# Reshaping a minibinder against a Bacillota cupin domain protein

The surface this binder covers is mostly loops, carrying a mix of charged and aromatic side chains, together with parts of several strands and a helical stretch near the end of the chain. It belongs to the target, a cupin domain protein from Bacillota.

Target sequence: MIIGHKDDIEFVITQDPSVKGVAMKKIIGAEEGWDDYVMRIVKLEPNGNSFDHKHPWPHINYYIKGKGILTMEGEEFEVKEGGYTFVPAGKQHQWRNESDEVFEFICIVPKEGHQ

Starting binder: GLSDAQKADIYRTALQALTRQDRRLLRQIRRLERRGGRDPRIRRQIRRVERQRARVTRRQNVVNGLLRLYVPNQV

Computed backbone of the complex, before any changes:
């Protein structure tokens, strides 16, 4: 059994010229006995953006703090605390935080989507 | 040879260009759907553009896979 709190795990900043104000931390994956999936928490600072990209695996998301914008296949969707989204494999997507507060969400991907 | 940072920059630049091409194709599909998405002639045009877009998507997936070798901790 694994039990813990997200605040006991430190964020790792994503460093890339195309990304701004993004950090991520792994919560549960293969090391904890969940062999095929990884649960992460993602944080976007105010005015932050993730990669605008697509890949052959999906995202399962639940939004735990604040609000943001998910762009998927050229359409924008407001996402906020309590919301959930599923980004299918192969769909172009990006998250942005246009608010003045931190935006955080759970992100579950298959193991091939986490490195 | 090229450094890891130089390789990542090449792949990032290529991926940006492919993404622009993908967006243009998606917009073209959306315009065709608005003109008459139920018209068989327009449906054939949409399918042609969808095939072009599928080729671009495969290239985006390949280039993104190469970029990920040099840019850890991606969402």
């Amino acid at each position: 059994m694994i039990i813990g709190h997200k605040d006991d795990i430190e964020f790792v900043i994503t460093q890339d010229p195309s990304v701004k104000g993004v950090a991520m931390k792994k919560i549960i994956g293969a090391e904890e006995g969940w062999d095929d999936y990884v649960m992460r928490i993602v944080k976007l600072e105010p005015n932050g953006n993730s990669f605008d990209h697509k890949h052959p695996w999906p995202h399962i998301n639940y939004y735990i703090k604040g609000k943001g914008i998910l762009t998927m296949e050229g359409e924008e969707f407001e996402v906020k605390e309590g919301g959930y989204t599923f980004v299918p494999a192969g769909k172009q997507h990006q998250w942005r935080n246009e608010s003045d507060e931190v935006f955080e969400f759970i992100c579950i991907v298959p193991k091939e989507g986490h490195q | 040879g090229l450094s890891d940072a130089q390789k990542a920059d090449i792949y990032r630049t290529a991926l940006q260009a492919l993404t622009r091409q993908d967006r243009r194709l998606l917009r073209q599909i959306r315009r065709l759907e608005r003109r008459g998405g139920r018209d068989p002639r327009i449906r054939r045009q949409i399918r042609r553009v969808e095939r072009q877009r599928a080729r671009v998507t495969r290239r985006q997936n390949v280039v993104n896979g190469l970029l990920r070798l040099y840019v850890p901790n991606q969402v």

The 75-residue binder meets the target with two helices and a tail loop. Every structure and every effect on binding here is a computational prediction, not a measurement.

## R53S

True or false: compared with the starting design, R53S changes binding very little.

Prediction: False; binding deteriorates sharply. On the binder's second helix, Arg53 forms a salt bridge with target Glu73, although it also lies near the positive target Lys54. With serine, the binder cannot be placed reliably, suggesting that the bridge outweighs the repulsion. Arg53 stays.

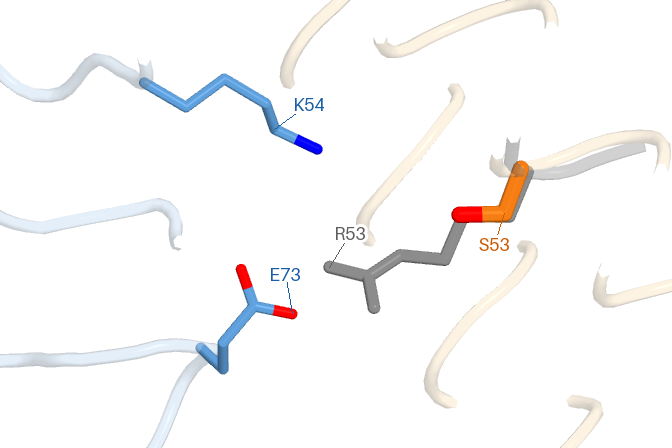
R53S, with the old side chain in gray, the new one in orange and target Lys54 and Glu73 in blue. Dashes in these pictures mark polar contacts in a single prediction; only those that persist from model to model count as bonds in the text.

## Q74L

Should Q74L be considered a gain-of-binding variant?

Prediction: Yes, it gains binding. Both side chains at this tail position rest against target Phe51, but nonpolar leucine probably suits the ring better. Binder Leu15 and Leu67 now reach that ring too, and binder Asn64 hydrogen-bonds to target His53, though binder Asn73 lets go of target Val12. This becomes the best design so far.

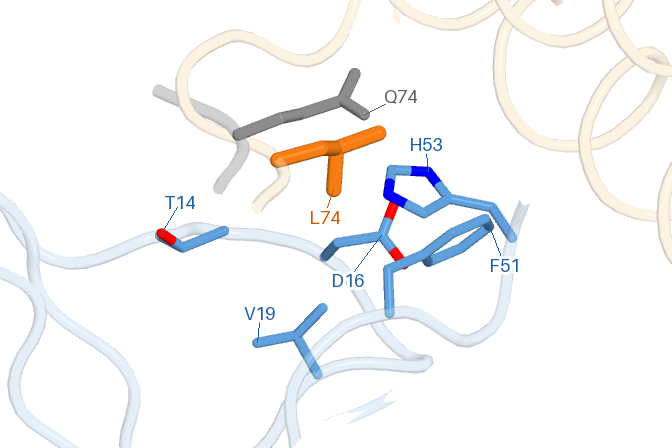
Q74L near target Asp16, Phe51 and His53.

## R30Q, P72S and N73T

What happens to binding with R30Q, P72S and N73T?

Prediction: It gets much weaker. On the first helix, Gln30 loses arginine's salt bridge to target Glu75 and hydrogen bond to the target's Glu73 backbone. In the tail, Ser72 stays peripheral, while Thr73 only grazes target Thr14 and Met24, which asparagine engages. Either loss could matter, and the variant is dropped.

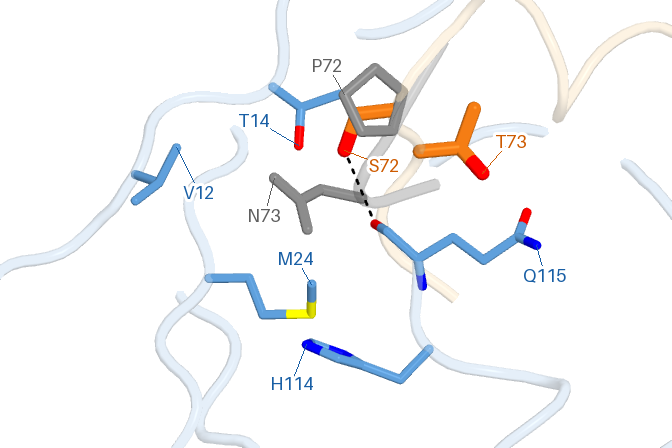
N73T and P72S near target Thr14, Met24 and Gln115.

## R12I and Q60N

Do R12I and Q60N affect how the binder binds?

Prediction: They seem to; binding weakens greatly, with no dependable docking. Isoleucine cannot reproduce the salt bridge from first-helix Arg12 to target Asp16. On the second helix, asparagine may be too short for Gln60's hydrogen bonds to target Lys54 and Gln92. Neither substitution is kept.

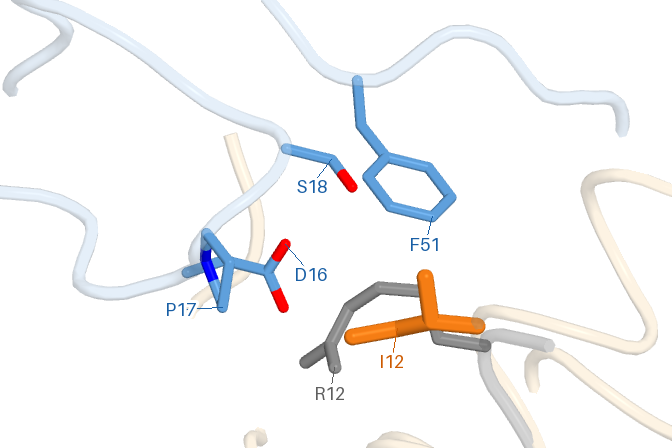
R12I, overlaid on the earlier pose, near target Asp16, Pro17 and Phe51.

## L15Y

True or false: compared with the best design so far, L15Y changes binding very little.

Prediction: True. On the first helix, tyrosine keeps leucine's contact with target Phe51, reaches target His53 and hydrogen-bonds to the target's Lys54 backbone. Binder Asn64 also bonds to that backbone, while binder Asn61 leaves target His55. The extra contacts bring no clear benefit, so Leu15 stays.

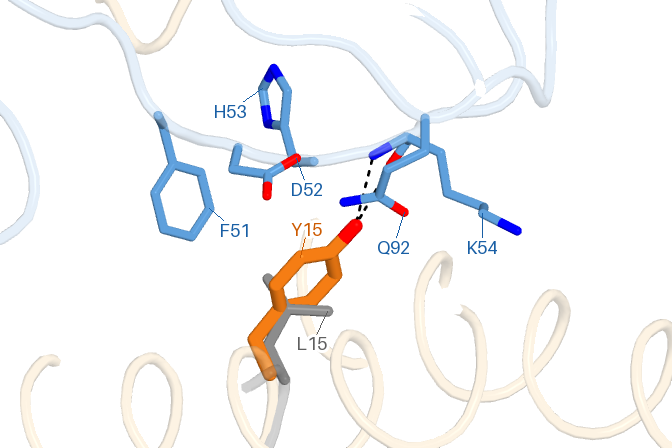
L15Y near target Phe51, His53 and Lys54.

## N61F and N64F

Do N61F and N64F make a gain-of-binding variant?

Prediction: Yes, it gains binding. On the second helix, Phe61 keeps asparagine's contacts with target His55 and Pro56 and adds target Lys54 and Gly90. Binder Phe64 trades a hydrogen bond to target His53 for packing against the target's Phe51, His53, His55 and Trp57. Aromatic side chains plausibly suit this ring-rich patch, though their separate contributions are unknown. Both carry forward.

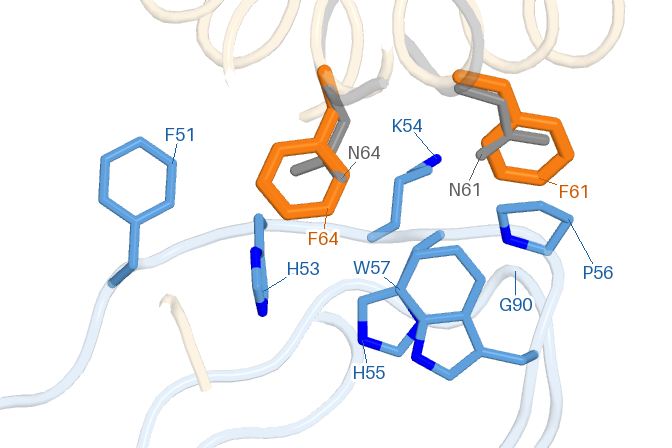
N61F and N64F near target Phe51, His55, Pro56 and Trp57.

## T57E, F64W and R68M

What happens if we go with T57E, F64W and R68M?

Prediction: Binding gets far weaker. Along the second helix, Glu57 replaces a hydrogen bond to target Lys54 with a salt bridge, and Trp64 keeps phenylalanine's partners. Binder Met68 still lies against target Trp57 and Gln115 but lacks arginine's hydrogen bonds to target Glu112 and Gln115. Binder Gln60 and Asn73 also lose hydrogen bonds, so a disturbed polar network may outweigh the new contacts. None is kept.

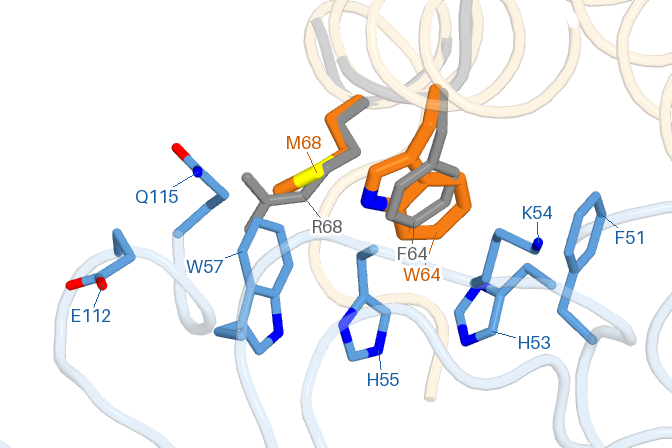
F64W and R68M near target Phe51, Trp57, Glu112 and Gln115.

## F61W and V75Y

Is binding affected by F61W and V75Y?

Prediction: Apparently so; it weakens greatly. Binder Trp61 loses touch with target Gly90. At the tail's tip, Val75 nestles against target Met24, Val42 and Trp95. Tyrosine also reaches target residues such as Phe105 and Cys107, and its backbone bonds to target Phe51 instead of His53. Crowding is possible, but the contacts alone do not explain the loss. The variant is dropped.

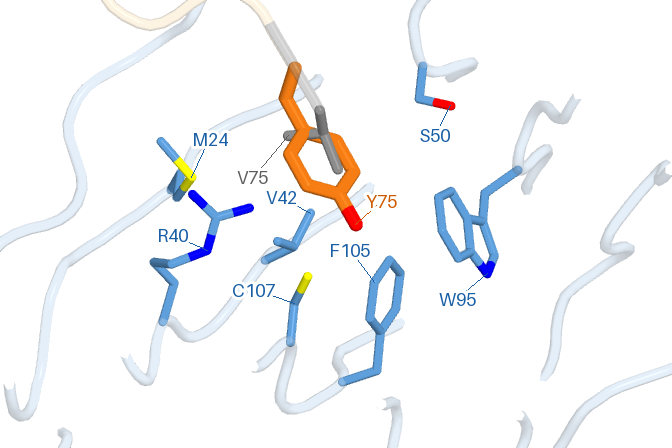
V75Y near target Met24, Val42, Trp95 and Phe105.

## Q28M, F61D and R68W

True or false: Q28M, F61D and R68W change binding very little.

Prediction: False; binding deteriorates. Position 28, on the first helix, has no lasting target contact either way. Binder Asp61 only skims the target's Lys54, His55 and Pro56, which phenylalanine covers. Binder Trp68 spreads onto target Gly113 and His114 but loses the bond to the target's Glu112 backbone. Lost packing and hydrogen bonding may both contribute, and nothing carries forward.

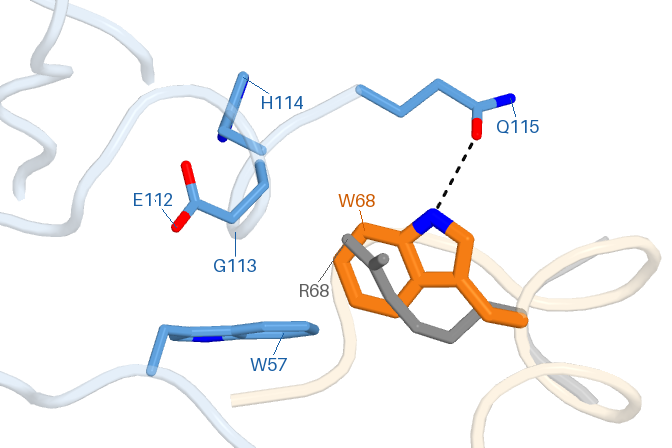
R68W near target Trp57, Glu112, His114 and Gln115.

## F64S and V75E

Should F64S with V75E count as a gain-of-binding variant?

Prediction: No, it loses binding heavily and has no trustworthy placement. Serine is probably too small to replace binder Phe64 among the target's rings, while glutamate brings a charge to where binder Val75 meets the nonpolar target Met24, Val42 and Trp95. Both are set aside.

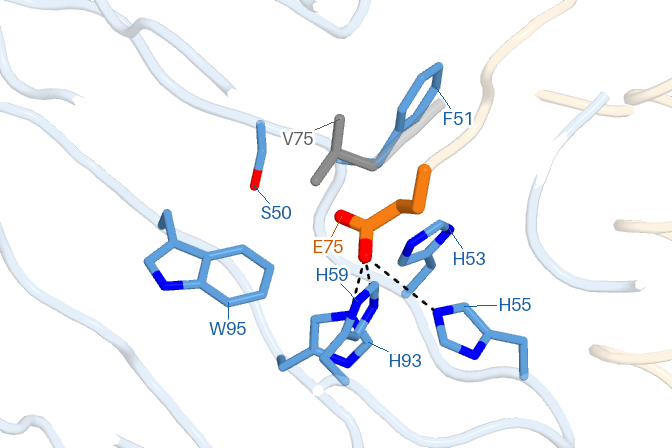
V75E near target His53, His55, His59 and Trp95.

## L15Y alongside Phe61 and Phe64

What happens with L15Y now that the binder carries Phe61 and Phe64?

Prediction: Nothing really; binding is roughly unchanged. Tyrosine again keeps target Phe51 and adds target His53 and a bond to the target's Lys54 backbone. That bond may only repay the cost of taking the hydroxyl out of water. Leu15 stays.

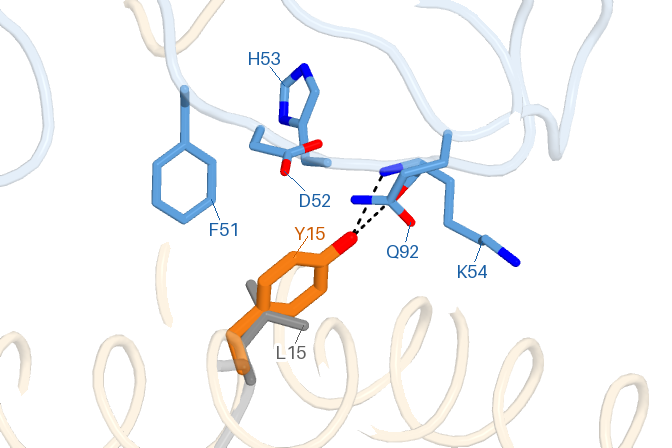
L15Y beside target Phe51, His53 and Lys54.

## L15Y, V62A and L67F

Do L15Y, V62A and L67F together affect binding?

Prediction: They seem to; binding improves. Binder Tyr15 makes the contacts just described, and second-helix position 62 has no steady target partner as valine or alanine. Further along, Phe67 keeps leucine's contact with target Phe51 and adds target Asp16, while binder Leu74 leaves both. Binder Val71 and Asn73 gain hydrogen bonds to target Gln115 and Val12, respectively. Since L15Y alone is neutral, the gain probably needs at least one of its companions. All three carry forward.

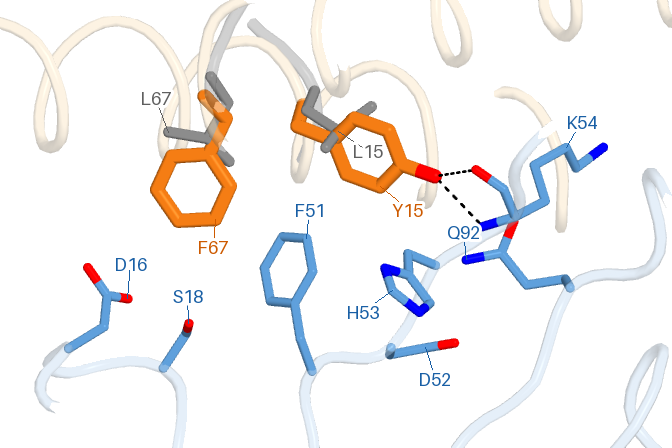
L15Y and L67F near target Asp16, Phe51, His53 and Lys54.

## F67K and R68L

True or false: against the best design so far, F67K and R68L make little difference.

Prediction: False; binding deteriorates severely, leaving the complex uncertain. Lysine could pair with target Asp16 but offers target Phe51 no ring. Leucine cannot make binder Arg68's side-chain hydrogen bonds to the target backbone at Glu112 and Gly113. Either may be responsible, and neither is kept.

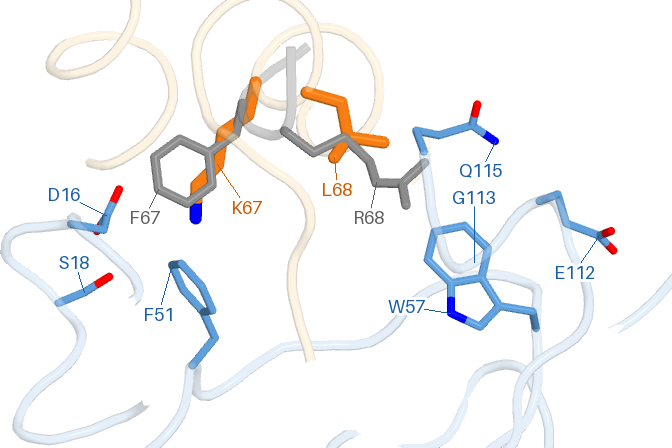
F67K and R68L near target Asp16, Phe51, Trp57 and Glu112.

## Q60D and F64W

Is Q60D with F64W a gain-of-binding variant?

Prediction: No, it loses a great deal, and no reliable arrangement emerges. Aspartate might attract target Lys54, but it is shorter than binder Gln60 and may miss target Gln92. Tryptophan may be too bulky for the space binder Phe64 fills. The variant is dropped.

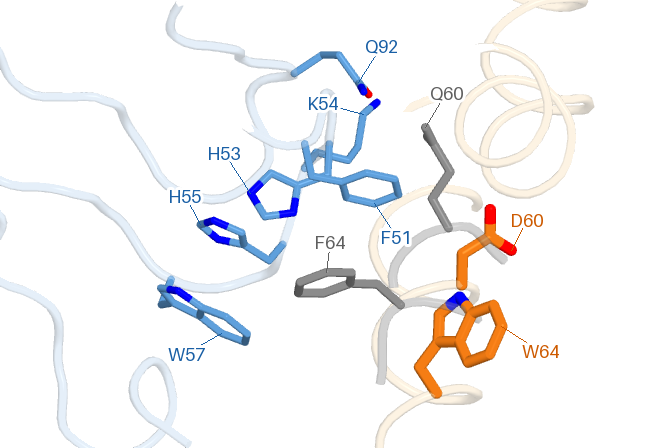
Q60D and F64W, overlaid on the earlier pose, near target Lys54, Trp57 and Gln92.

## F67R and L74K

What becomes of binding with F67R and L74K?

Prediction: It gets much weaker. Binder Arg67 gains a salt bridge to target Asp16, but binder Arg12 loses its own, suggesting competition. Target Phe51 loses contact with binder positions 15 and 67. In the tail, Lys74 only brushes the target and lacks leucine's backbone bond to target Gln115. Neither is kept.

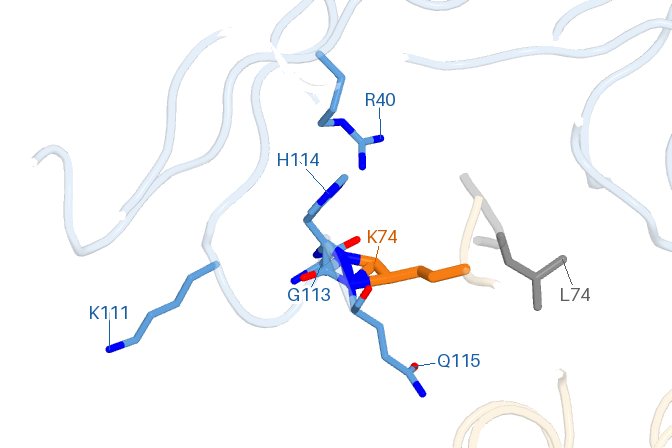
L74K, with the old binder overlaid on the new pose, near target Arg40, Gly113 and Gln115.

## F64K, R68P and N73G

Do F64K, R68P and N73G alter binding?

Prediction: It appears so; binding weakens drastically, with no convincing fit. Lysine removes binder Phe64's ring, and proline removes Arg68's hydrogen bonds and may distort the second helix. In the tail, glycine has no side chain to replace Asn73 against target Val12 and Met24. All are discarded.

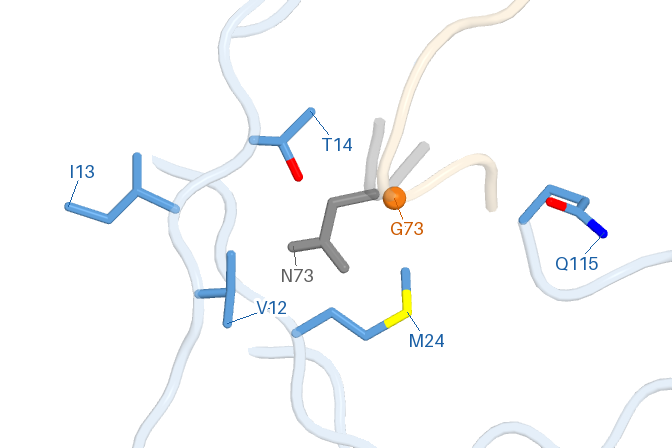
N73G near target Val12, Thr14 and Met24.

## R12Q, F64L and F67D

True or false: R12Q, F64L and F67D leave binding much as it is.

Prediction: False; it deteriorates sharply, and the binder's position is unresolved. Binder Gln12 lacks the charge to pair with target Asp16, and binder Asp67 may repel that residue. Both second-helix rings against target Phe51 are gone as well. The best design so far stands.

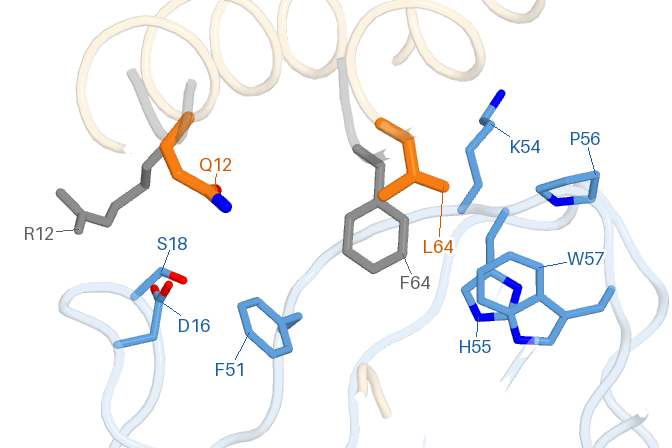
R12Q and F64L near target Asp16, Phe51 and Trp57.

## R12T and F64L

Should R12T with F64L be considered a gain of binding?

Prediction: No, it is a large loss, again without a dependable placement, even with binder Phe67 retained. Threonine cannot form binder Arg12's salt bridge to target Asp16, and leucine may fit the target's rings less well than flat phenylalanine. Neither is tested alone, and both are dropped.

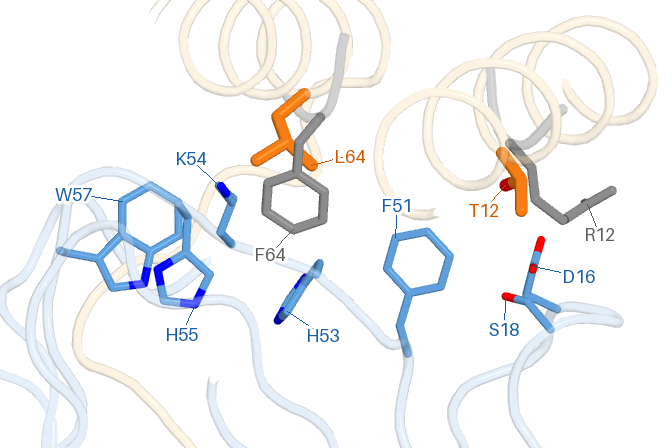
R12T and F64L, overlaid on the earlier pose, near target Asp16, Phe51 and His53.

## F64N, F67H and L74Q

What happens to binding with F64N, F67H and L74Q?

Prediction: It gets weaker. Binder Asn64 exchanges broad aromatic packing for a hydrogen bond to target His53. Binder His67 bonds to target Asp16 and, like binder Gln74, touches target Phe51. However, binder Tyr15 leaves that ring and binder Arg68 loses hydrogen bonds. The new polar contacts apparently do not compensate, and the variant is dropped.

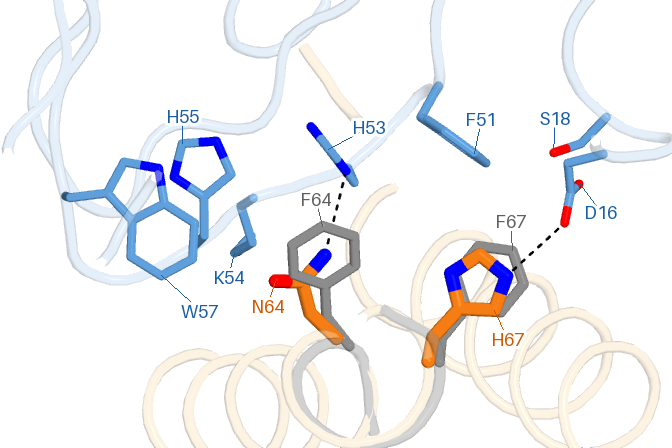
F64N and F67H near target Asp16, Phe51 and His53.

## What this target wants from a binder

The best design overall carries L15Y, N61F, V62A, N64F, L67F and Q74L, and is predicted to bind far better than the starting design.

Final binder: GLSDAQKADIYRTAYQALTRQDRRLLRQIRRLERRGGRDPRIRRQIRRVERQRARVTRRQFAVFGLFRLYVPNLV

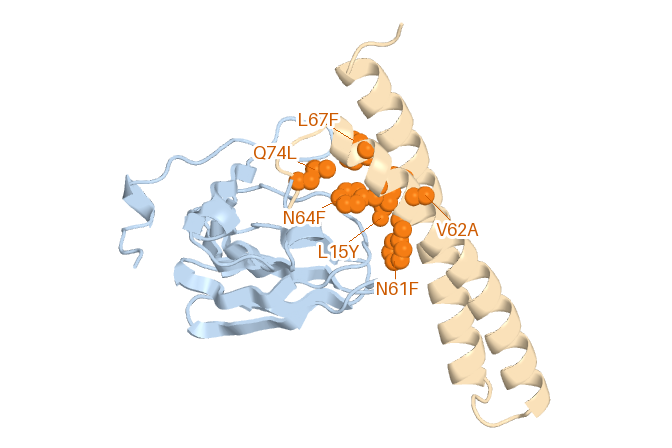
The final complex, with the target in pale blue, the binder in pale orange and the substituted side chains as orange spheres.

The predictions favor nonpolar cover over the target loop from Phe51 to Trp57, supplied by phenylalanines at binder positions 61, 64 and 67. In the tail they favor leucine over glutamine at 74, the only gain traced to a single substitution, and retain Asn73 and a compact Val75. Leucine and tyrosine fare about equally at binder position 15.

Around this patch, they favor long polar side chains: binder Arg12 for target Asp16, binder Arg53 for target Glu73, binder Gln60 for target Lys54 and Gln92, and binder Arg68 for the target backbone at Glu112 and Gly113. Of these, only Arg53 is tested alone.

The predictions disfavor shortening those polar side chains, putting polar or charged residues in place of the phenylalanines, and enlarging binder positions 61 or 64 to tryptophan or 75 to tyrosine, although most of this evidence comes from combined substitutions.